Client: The site I'm interested in features an aspartate on a loop of a metallo-beta-lactamase domain-containing protein from Phocaeicola vulgatus. My binder is a nanobody, and both chains are numbered sequentially.

Target: MHAILNTFKSGVGDCVFMRLIKDDATFSIMIDCGKYTPEINLFIKEKLHKHIDLLIVTHIDDDHINGVCEMLIAMPEITIGKIFYNCYQLLSGEGAF

Starting nanobody: QVQLQESGGGTVQPGGSLKLSCSAAPEITGRIRKMGWFRQAPGQEREFVAGITLASGDTYYADSVKGRFTISRDNAMNAVYLQMNSVKAEDTAVYYCAALDSYLSFREEGNYAYWGQGTQVTVSS

The predicted pose of the binder on its target:
């Protein structure tokens, strides 16, 4: 098993992807995204085949979530397995799992 | 409600051929990424037979069927096929179509989000 890490510059917050690869299987992870760019759009289309197994949003501020929102608008056909997020207004409870 | 529907099962002589089909319901076709076939003979555990990644067309086979079975896809018809050639008595089983909504491994039953109800294949002389 090996891992591939891709970090994309966004100016206000990075967009990070990880793929865990073993034999015929790939597990894809997206961690935050400050800005959704054409480069990120092409990466998701061609390398992730419009699927993310795990989306992690560490904070709900613009530096971490804006690109995720832009992604969902630009690529409404994307499929996402699970989303983990941290919301300050809901920190007395756990985030969605 | 049936999300995957198998067809094409039946009786075939040893050395013969049979083609199984699996159709995905329209409401799931946008979510599926990989499709596979499993089989279960009486008194045996269900085993992986063959799988295909829909986007790339890459195929994977169990050793016991390699060279005899071929999995293929028809993305326009939302269908996957299993061509069974040179069948043997040990190929007698209920064949299940299954689909993943991820790129996880074909070989793990727990990775599959959708399962068909199965179609019987009987190899008898």
């Amino acid at each position: 098993m090996h891992a591939i890490l891709n970090t994309f510059k966004s100016g206000v917050g990075d967009c990070v992807f990880m793929r865990l690869i073993k034999d015929d299987a790939t597990f894809s992870i997206m961690i935050d995204c400050g800005k959704y760019t054409p480069e990120i759009n092409l990466f998701i289309k061609e390398k992730l085949h419009k699927h993310i197994d795990l989306l992690i949003v560490t904070h709900i501020d613009d530096d971490h979530i804006n690109g995720v929102c832009e992604m969902l608008i630009a690529m409404p056909e994307i499929t996402i397995g699970k989303i983990f997020y941290n919301c300050y207004q809901l920190l007395s409870g756990e985030g969605a799992f | 409600q049936v999300q995957l529907q198998e067809s094409g099962g039946g009786t075939v002589q040893p050395g013969g051929s049979l083609k199984l089909s699996c159709s995905a319901a329209p409401e799931i076709t946008g979510r599926i990424r990989k499709m596979g076939w499993f089989r279960q003979a009486p008194g045996q555990e269900r085993e992986f037979v063959a799988g295909i990644t829909l986007a790339s067309g890459d195929t994977y086979y169990a050793d016991s069927v390699k060279g005899r079975f071929t999995i293929s896809r028809d993305n326009a018809m939302n269908a996957v096929y299993l061509q069974m050639n040179s069948v043997k008595a040990e190929d007698t089983a209920v064949y299940y179509c299954a689909a993943l909504d991820s790129y996880l491994s074909f070989r793990e039953e727990g990775n599959y989000a959708y399962w068909g109800q199965g179609t019987q294949v009987t190899v008898s002389s």

Consultant: Every structure and binding effect I describe is a computed prediction, not an experimental finding. Your aspartate is the target's Asp24. It forms a salt bridge with the binder's Lys34, hydrogen-bonds with Ser105 and the Phe106 backbone, and lies against Tyr60 and Phe106. The binder's Tyr103 pairs backbones with the target's strand residue Thr26, while its Arg33 and Ser102 reach the target loop carrying His49, Lys50 and His51.

Client: What does Thr29Ala in CDR1 do?

Consultant: The prediction is essentially unchanged. Neither side chain makes steady contact with the target, and the starting design remains the baseline.

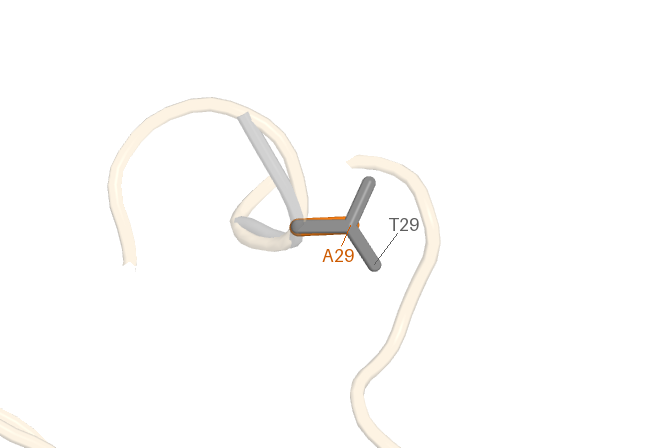
Thr29Ala, with no target residue close enough to draw; close-ups show old side chains in gray, new ones in orange and target residues in blue. Dashes in these pictures mark polar contacts in a single prediction; the text follows the consensus of the predictions, so the two can differ.

Client: And Tyr60Asp + Tyr103Phe?

Consultant: That variant is disfavored by the calculation and has no reliable pose. Tyr60, in CDR2, rested against the target's Asp24, so an aspartate there might be repelled. Tyr103, in CDR3, loses its hydroxyl beside the target's histidines. Either mutation could be responsible.

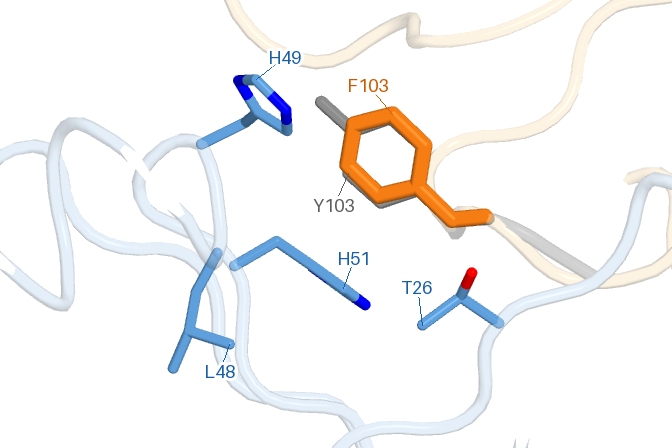
Tyr103Phe with target Thr26, Leu48, His49 and His51.

Client: How about Thr53Ile + Ser102Asn?

Consultant: This pair outperforms in silico and becomes the baseline. In CDR2, Ile53 grazes the target's Asp24, where threonine had no steady contact. Asn102 sits against the target's His51, as serine did. Both side chains are larger and may fill space better, but I cannot divide the credit.

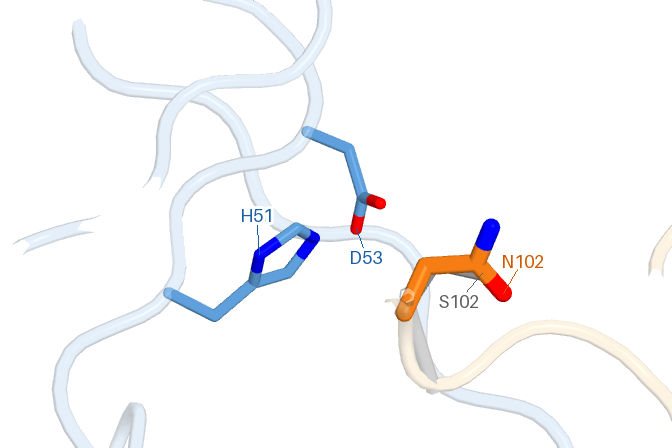
Ser102Asn with target His51 and Asp53.

Client: What about Asp101Leu in CDR3?

Consultant: It is predicted to stabilize the complex, so it joins the baseline. Both residues only brush the target's His51, so contacts don't explain the gain. Shedding a negative charge near a site containing aspartates may help.

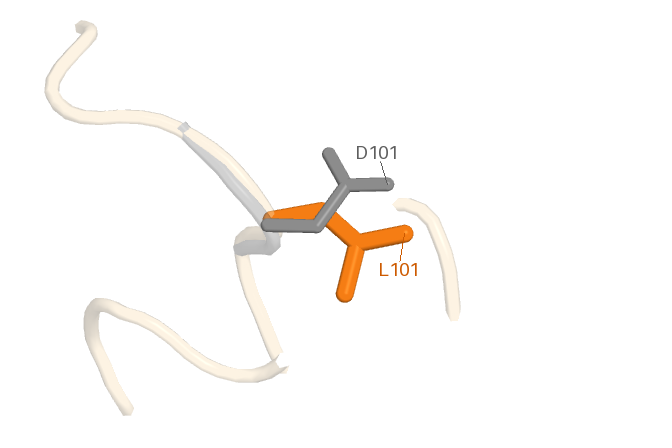
Asp101Leu, with no target residue close enough to draw.

Client: Does Ile53Leu make a difference?

Consultant: It comes out behind in the prediction. The light contact with the target's Asp24 disappears. Since the two residues are isomers, shape probably matters here, and the baseline keeps isoleucine.

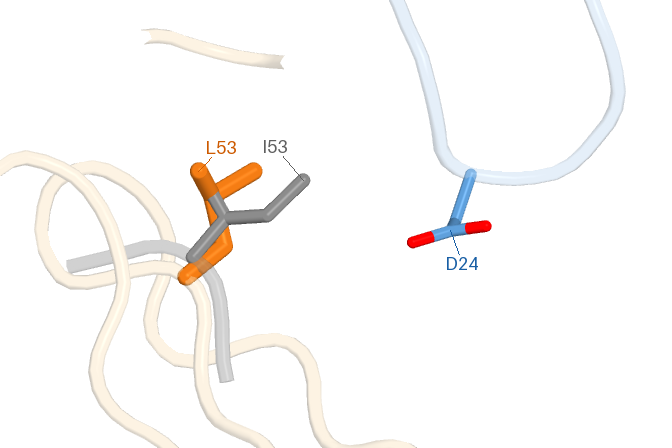
Ile53Leu with target Asp24.

Client: What happens with Gly30Ser + Phe106Leu?

Consultant: The variant underperforms in silico. Position 30 has no steady target contact either way, and Leu106 keeps phenylalanine's backbone hydrogen bond and packing with the target's Asp24. Elsewhere, the baseline's contact between binder Ala55 and target His49 is lost, which may contribute.

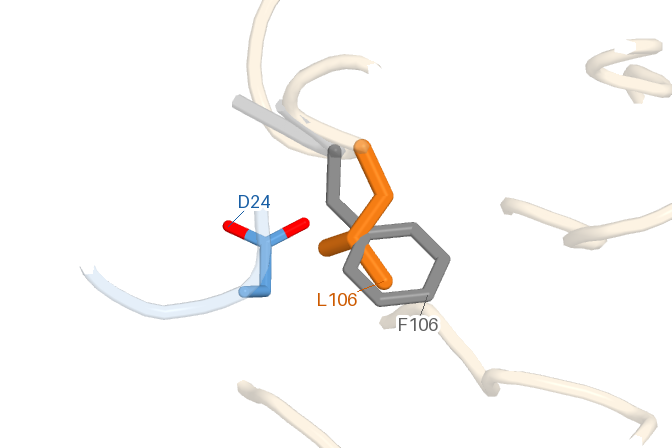
Phe106Leu with target Asp24.

Client: And Phe106Leu alone?

Consultant: It is expected to be a weaker binder than the baseline. The same contacts with the target's Asp24 persist, so they don't account for it. Perhaps leucine fills this part of CDR3 less fully than an aromatic ring.

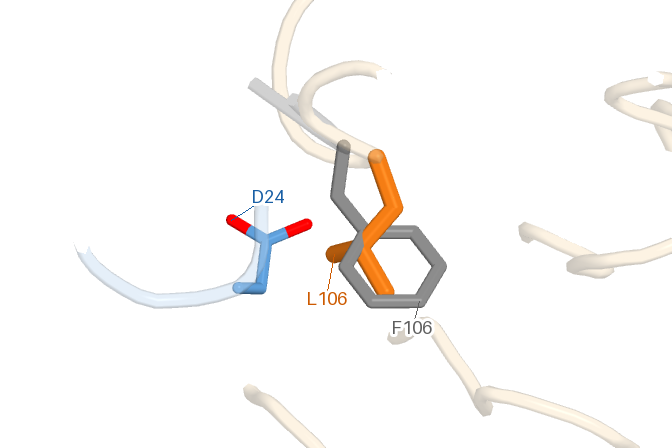
Phe106Leu with target Asp24.

Client: What about Thr29Ala + Phe106Leu?

Consultant: The calculation strongly disfavors it. Position 29 still has no steady contact, and Leu106 still holds the target's Asp24. The size of the drop is unexplained, given that Thr29Ala was neutral in the starting design.

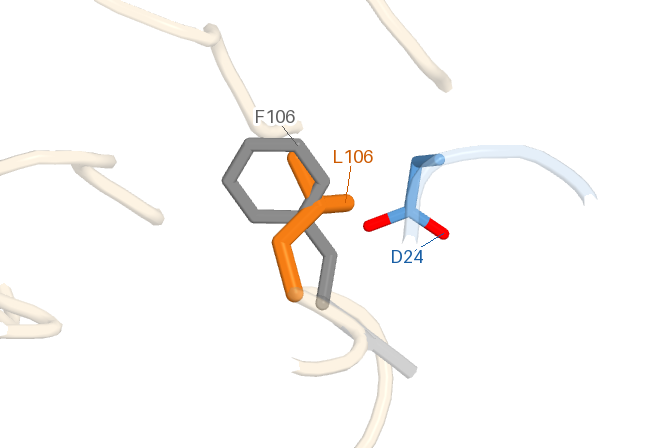
Phe106Leu with target Asp24.

Client: How does Leu100Met + Leu104Ala + Phe106Leu fare?

Consultant: It comes out ahead in the prediction, and all three CDR3 mutations enter the baseline. Position 100 makes no steady contact before or after. Leu104 skimmed the target from Asp24 to Phe27, whereas alanine skims only Asp24 and Ala25. Leu106 keeps its contacts, but the binder's Ser105 loses its hydrogen bond to Asp24. Nothing new explains the gain. Since Phe106Leu was unfavorable alone, its neighbors may let the loop settle differently.

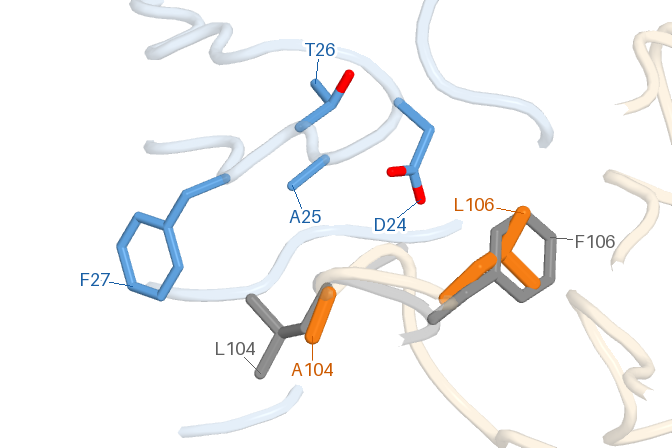
Leu104Ala and Phe106Leu with target Asp24, Ala25, Thr26 and Phe27.

Client: What do you make of Tyr60Asn + Asn102Tyr?

Consultant: It falls far behind in the prediction, with no trustworthy pose. Asn60 gives up the ring that lay against the target's Asp24, and Tyr102 may be too bulky beside the target's His51. Their effects can't be separated.

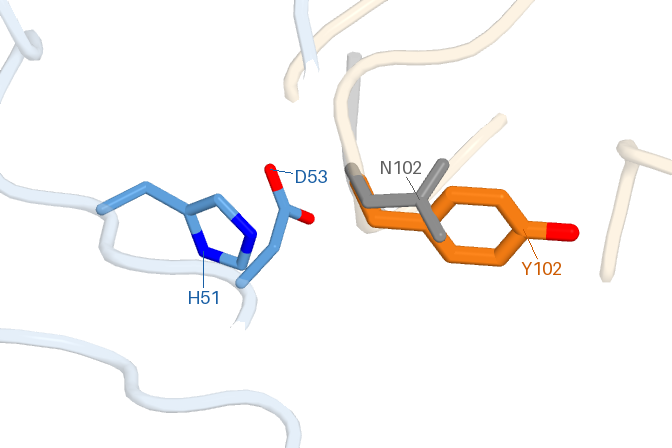
Asn102Tyr, laid onto the baseline's pose, with target His51 and Asp53.

Client: And Leu101Gly + Asn102His?

Consultant: This variant is predicted to destabilize the complex. His102 still rests on the target's His51, and Gly101 lightly touches both His51 and Thr79. However, the binder's Arg33 loses the hydrogen bond it makes to the target's His49 backbone in the baseline. Glycine's flexibility or histidine's bulk might shift the fit.

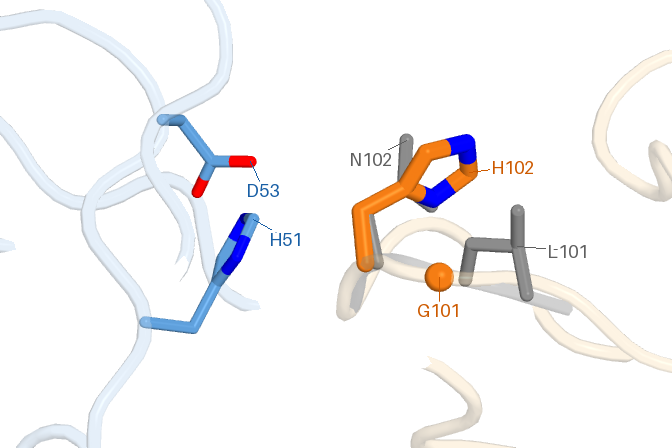
Leu101Gly and Asn102His with target His51 and Asp53.

Client: What about Arg33Tyr + Asn102Ser?

Consultant: It underperforms heavily in silico. Arg33, in CDR1, hydrogen-bonds to the target's His49 and Lys50 backbones and to Thr79. Tyrosine keeps the Thr79 bond and lies against His51 and Thr79, but loses the backbone bonds, which arginine's long, donor-rich side chain suits. Ser102 now only grazes the target's His51 and Asp53. Both losses may count.

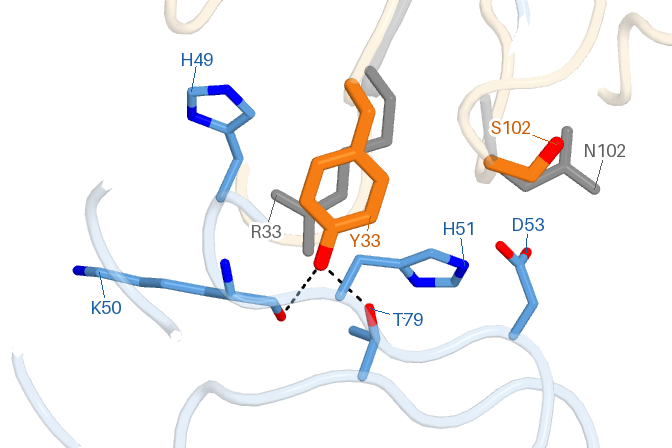
Arg33Tyr and Asn102Ser with target His49, Lys50, His51, Asp53 and Thr79.

Client: How does Ala55Asp + Leu101Gly + Tyr103His compare?

Consultant: A much weaker binder is expected, despite new hydrogen bonds. These link Asp55 to the target's His49, the Gly101 backbone to His51, and His103 to the His49 backbone. The binder's Arg31 and Arg33 also gain contacts. But His103, though still backbone-paired with the target's Thr26, no longer packs against it, and Leu106 loses its packing on Asp24. Polar contacts may be poor compensation for a close fit.

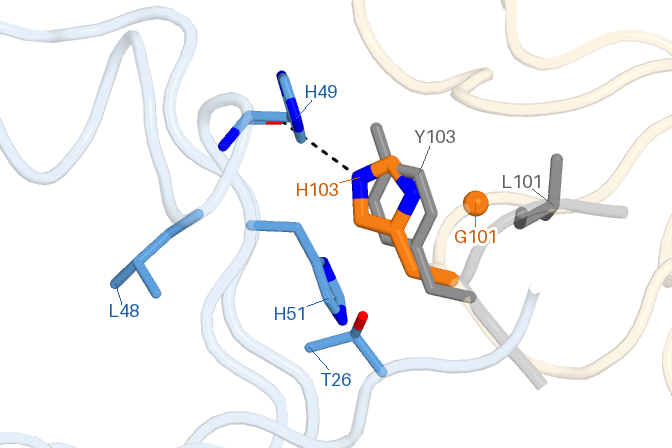
Leu101Gly and Tyr103His with target Thr26, Leu48, His49 and His51.

Client: What does Lys34Gln in CDR1 do?

Consultant: It is predicted to destabilize the complex severely, and no dependable pose emerges. Lysine made a salt bridge with the target's Asp24 and a hydrogen bond to its backbone. Glutamine is shorter and neutral. As the only mutation, it suggests that lysine's charge and reach anchor the interface.

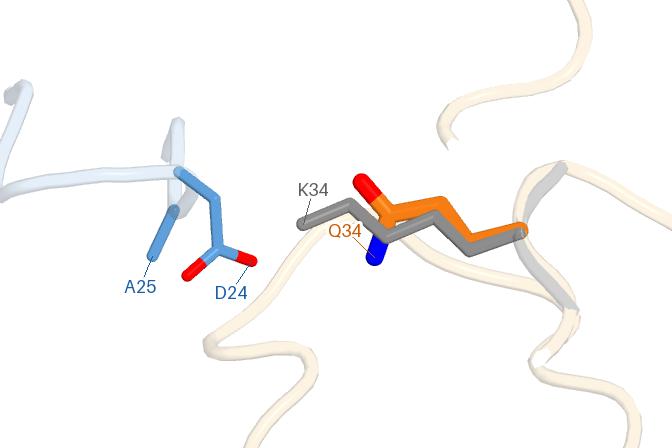
Lys34Gln, laid onto the baseline's pose, with target Asp24 and Ala25.

Client: And Ala55Thr + Tyr103His + Leu106Asp?

Consultant: That set is heavily disfavored by the calculation, and its placement is uncertain. Asp106 would put a negative charge where leucine lay against the target's Asp24. The other mutations alter residues resting on the target's His49, so several causes are plausible.

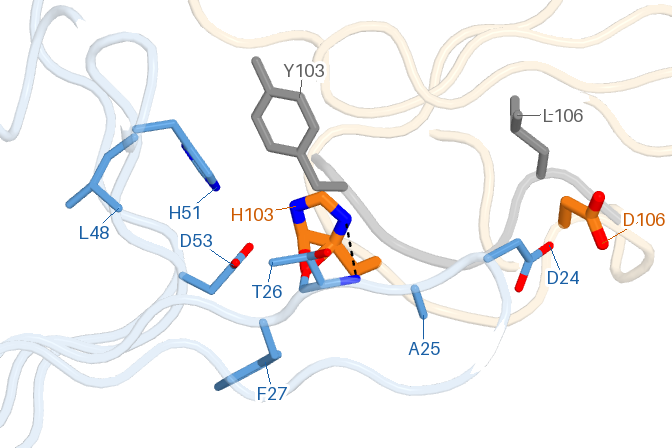
Tyr103His and Leu106Asp with target residues including Asp24, Thr26 and His51.

Client: What about Tyr103Phe + Leu106Pro?

Consultant: The prediction puts it far behind, without a convincing pose. Proline has no backbone NH and restricts loop shape, which could break position 106's hydrogen bond with the target's Asp24. The missing hydroxyl at 103 may also matter.

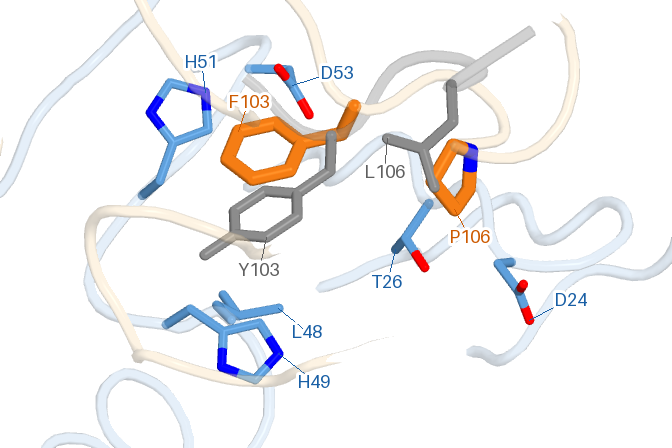
Tyr103Phe and Leu106Pro with target residues including Asp24, Thr26, His49 and His51.

Client: How about Tyr60Arg + Leu106Met?

Consultant: It comes out about level in the prediction, so the baseline stands. Arg60 preserves the packing on the target's Asp24 and adds a salt bridge to Asp23, while Met106 keeps leucine's contacts. Long side chains appear tolerated at both positions, though opposing effects could cancel.

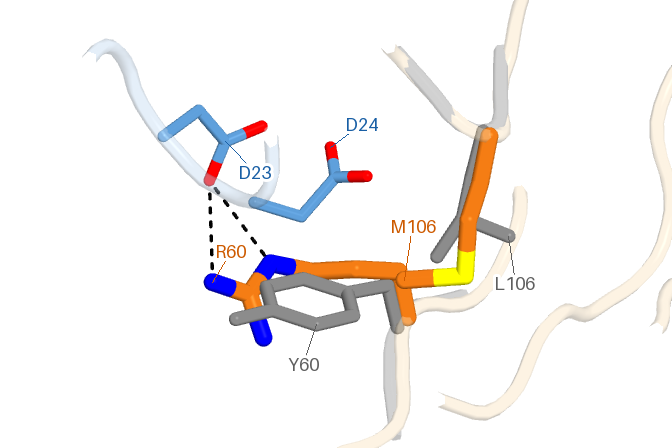
Tyr60Arg and Leu106Met with target Asp23 and Asp24.

Client: And Arg33Thr + Ala55Val + Tyr103Arg?

Consultant: It underperforms by a wide margin in silico, with no credible pose. Threonine is probably too short for Arg33's hydrogen bonds, valine adds bulk beside the target's His49, and Arg103 removes the ring that lay against the target's Thr26 and histidines. No single cause is isolated.

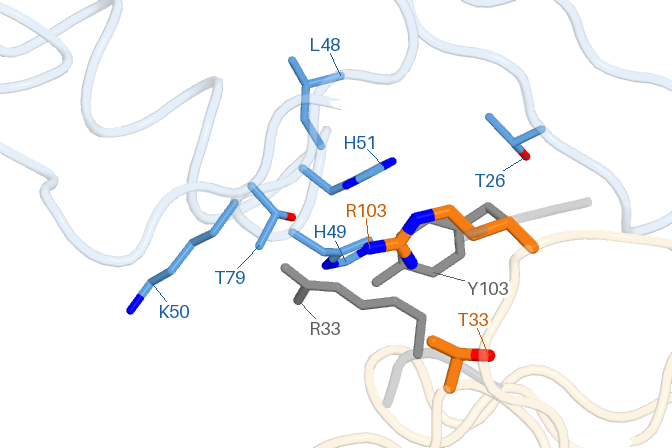
Arg33Thr and Tyr103Arg with target residues including Thr26, His49, Lys50, His51 and Thr79.

Client: Which design is best overall?

Consultant: The baseline carrying Thr53Ile + Leu100Met + Asp101Leu + Ser102Asn + Leu104Ala + Phe106Leu. It is expected to be a much stronger binder than the start, although its modelled interface is only moderately certain.

Its sequence: QVQLQESGGGTVQPGGSLKLSCSAAPEITGRIRKMGWFRQAPGQEREFVAGIILASGDTYYADSVKGRFTISRDNAMNAVYLQMNSVKAEDTAVYYCAAMLNYASLREEGNYAYWGQGTQVTVSS

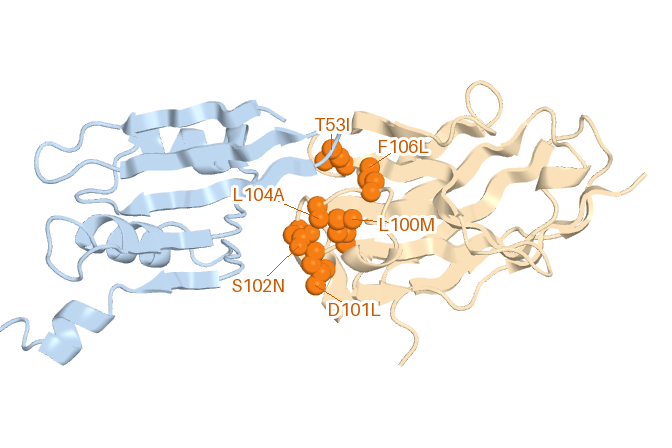
The final complex, with the target in pale blue, the binder in pale orange and side chains that differ from the start as orange spheres.

Client: So what does this target want from a binder?

Consultant: The predictions favor surrounding the target's Asp24 with a positive Lys34, a long or aromatic residue at 60, and a hydrophobic residue at 106 that keeps its backbone hydrogen bond. The best choice at 106 depends on its neighbors. They also favor Arg33 bonding to the target's His49 and Lys50 backbones and Thr79, and Tyr103 lying across the target's Thr26, His49 and His51. Every variant replacing Arg33 or Tyr103 fell behind, though always with other mutations.

At the binder's periphery, the calculation prefers isoleucine to leucine at 53 and leucine to aspartate at 101, while Ala55 and Asn102 fit against the target's histidines. It argues against losing Lys34 and, less directly, against acidic residues facing Asp24, proline at 106, large rings at 102, and trading close packing for extra hydrogen bonds.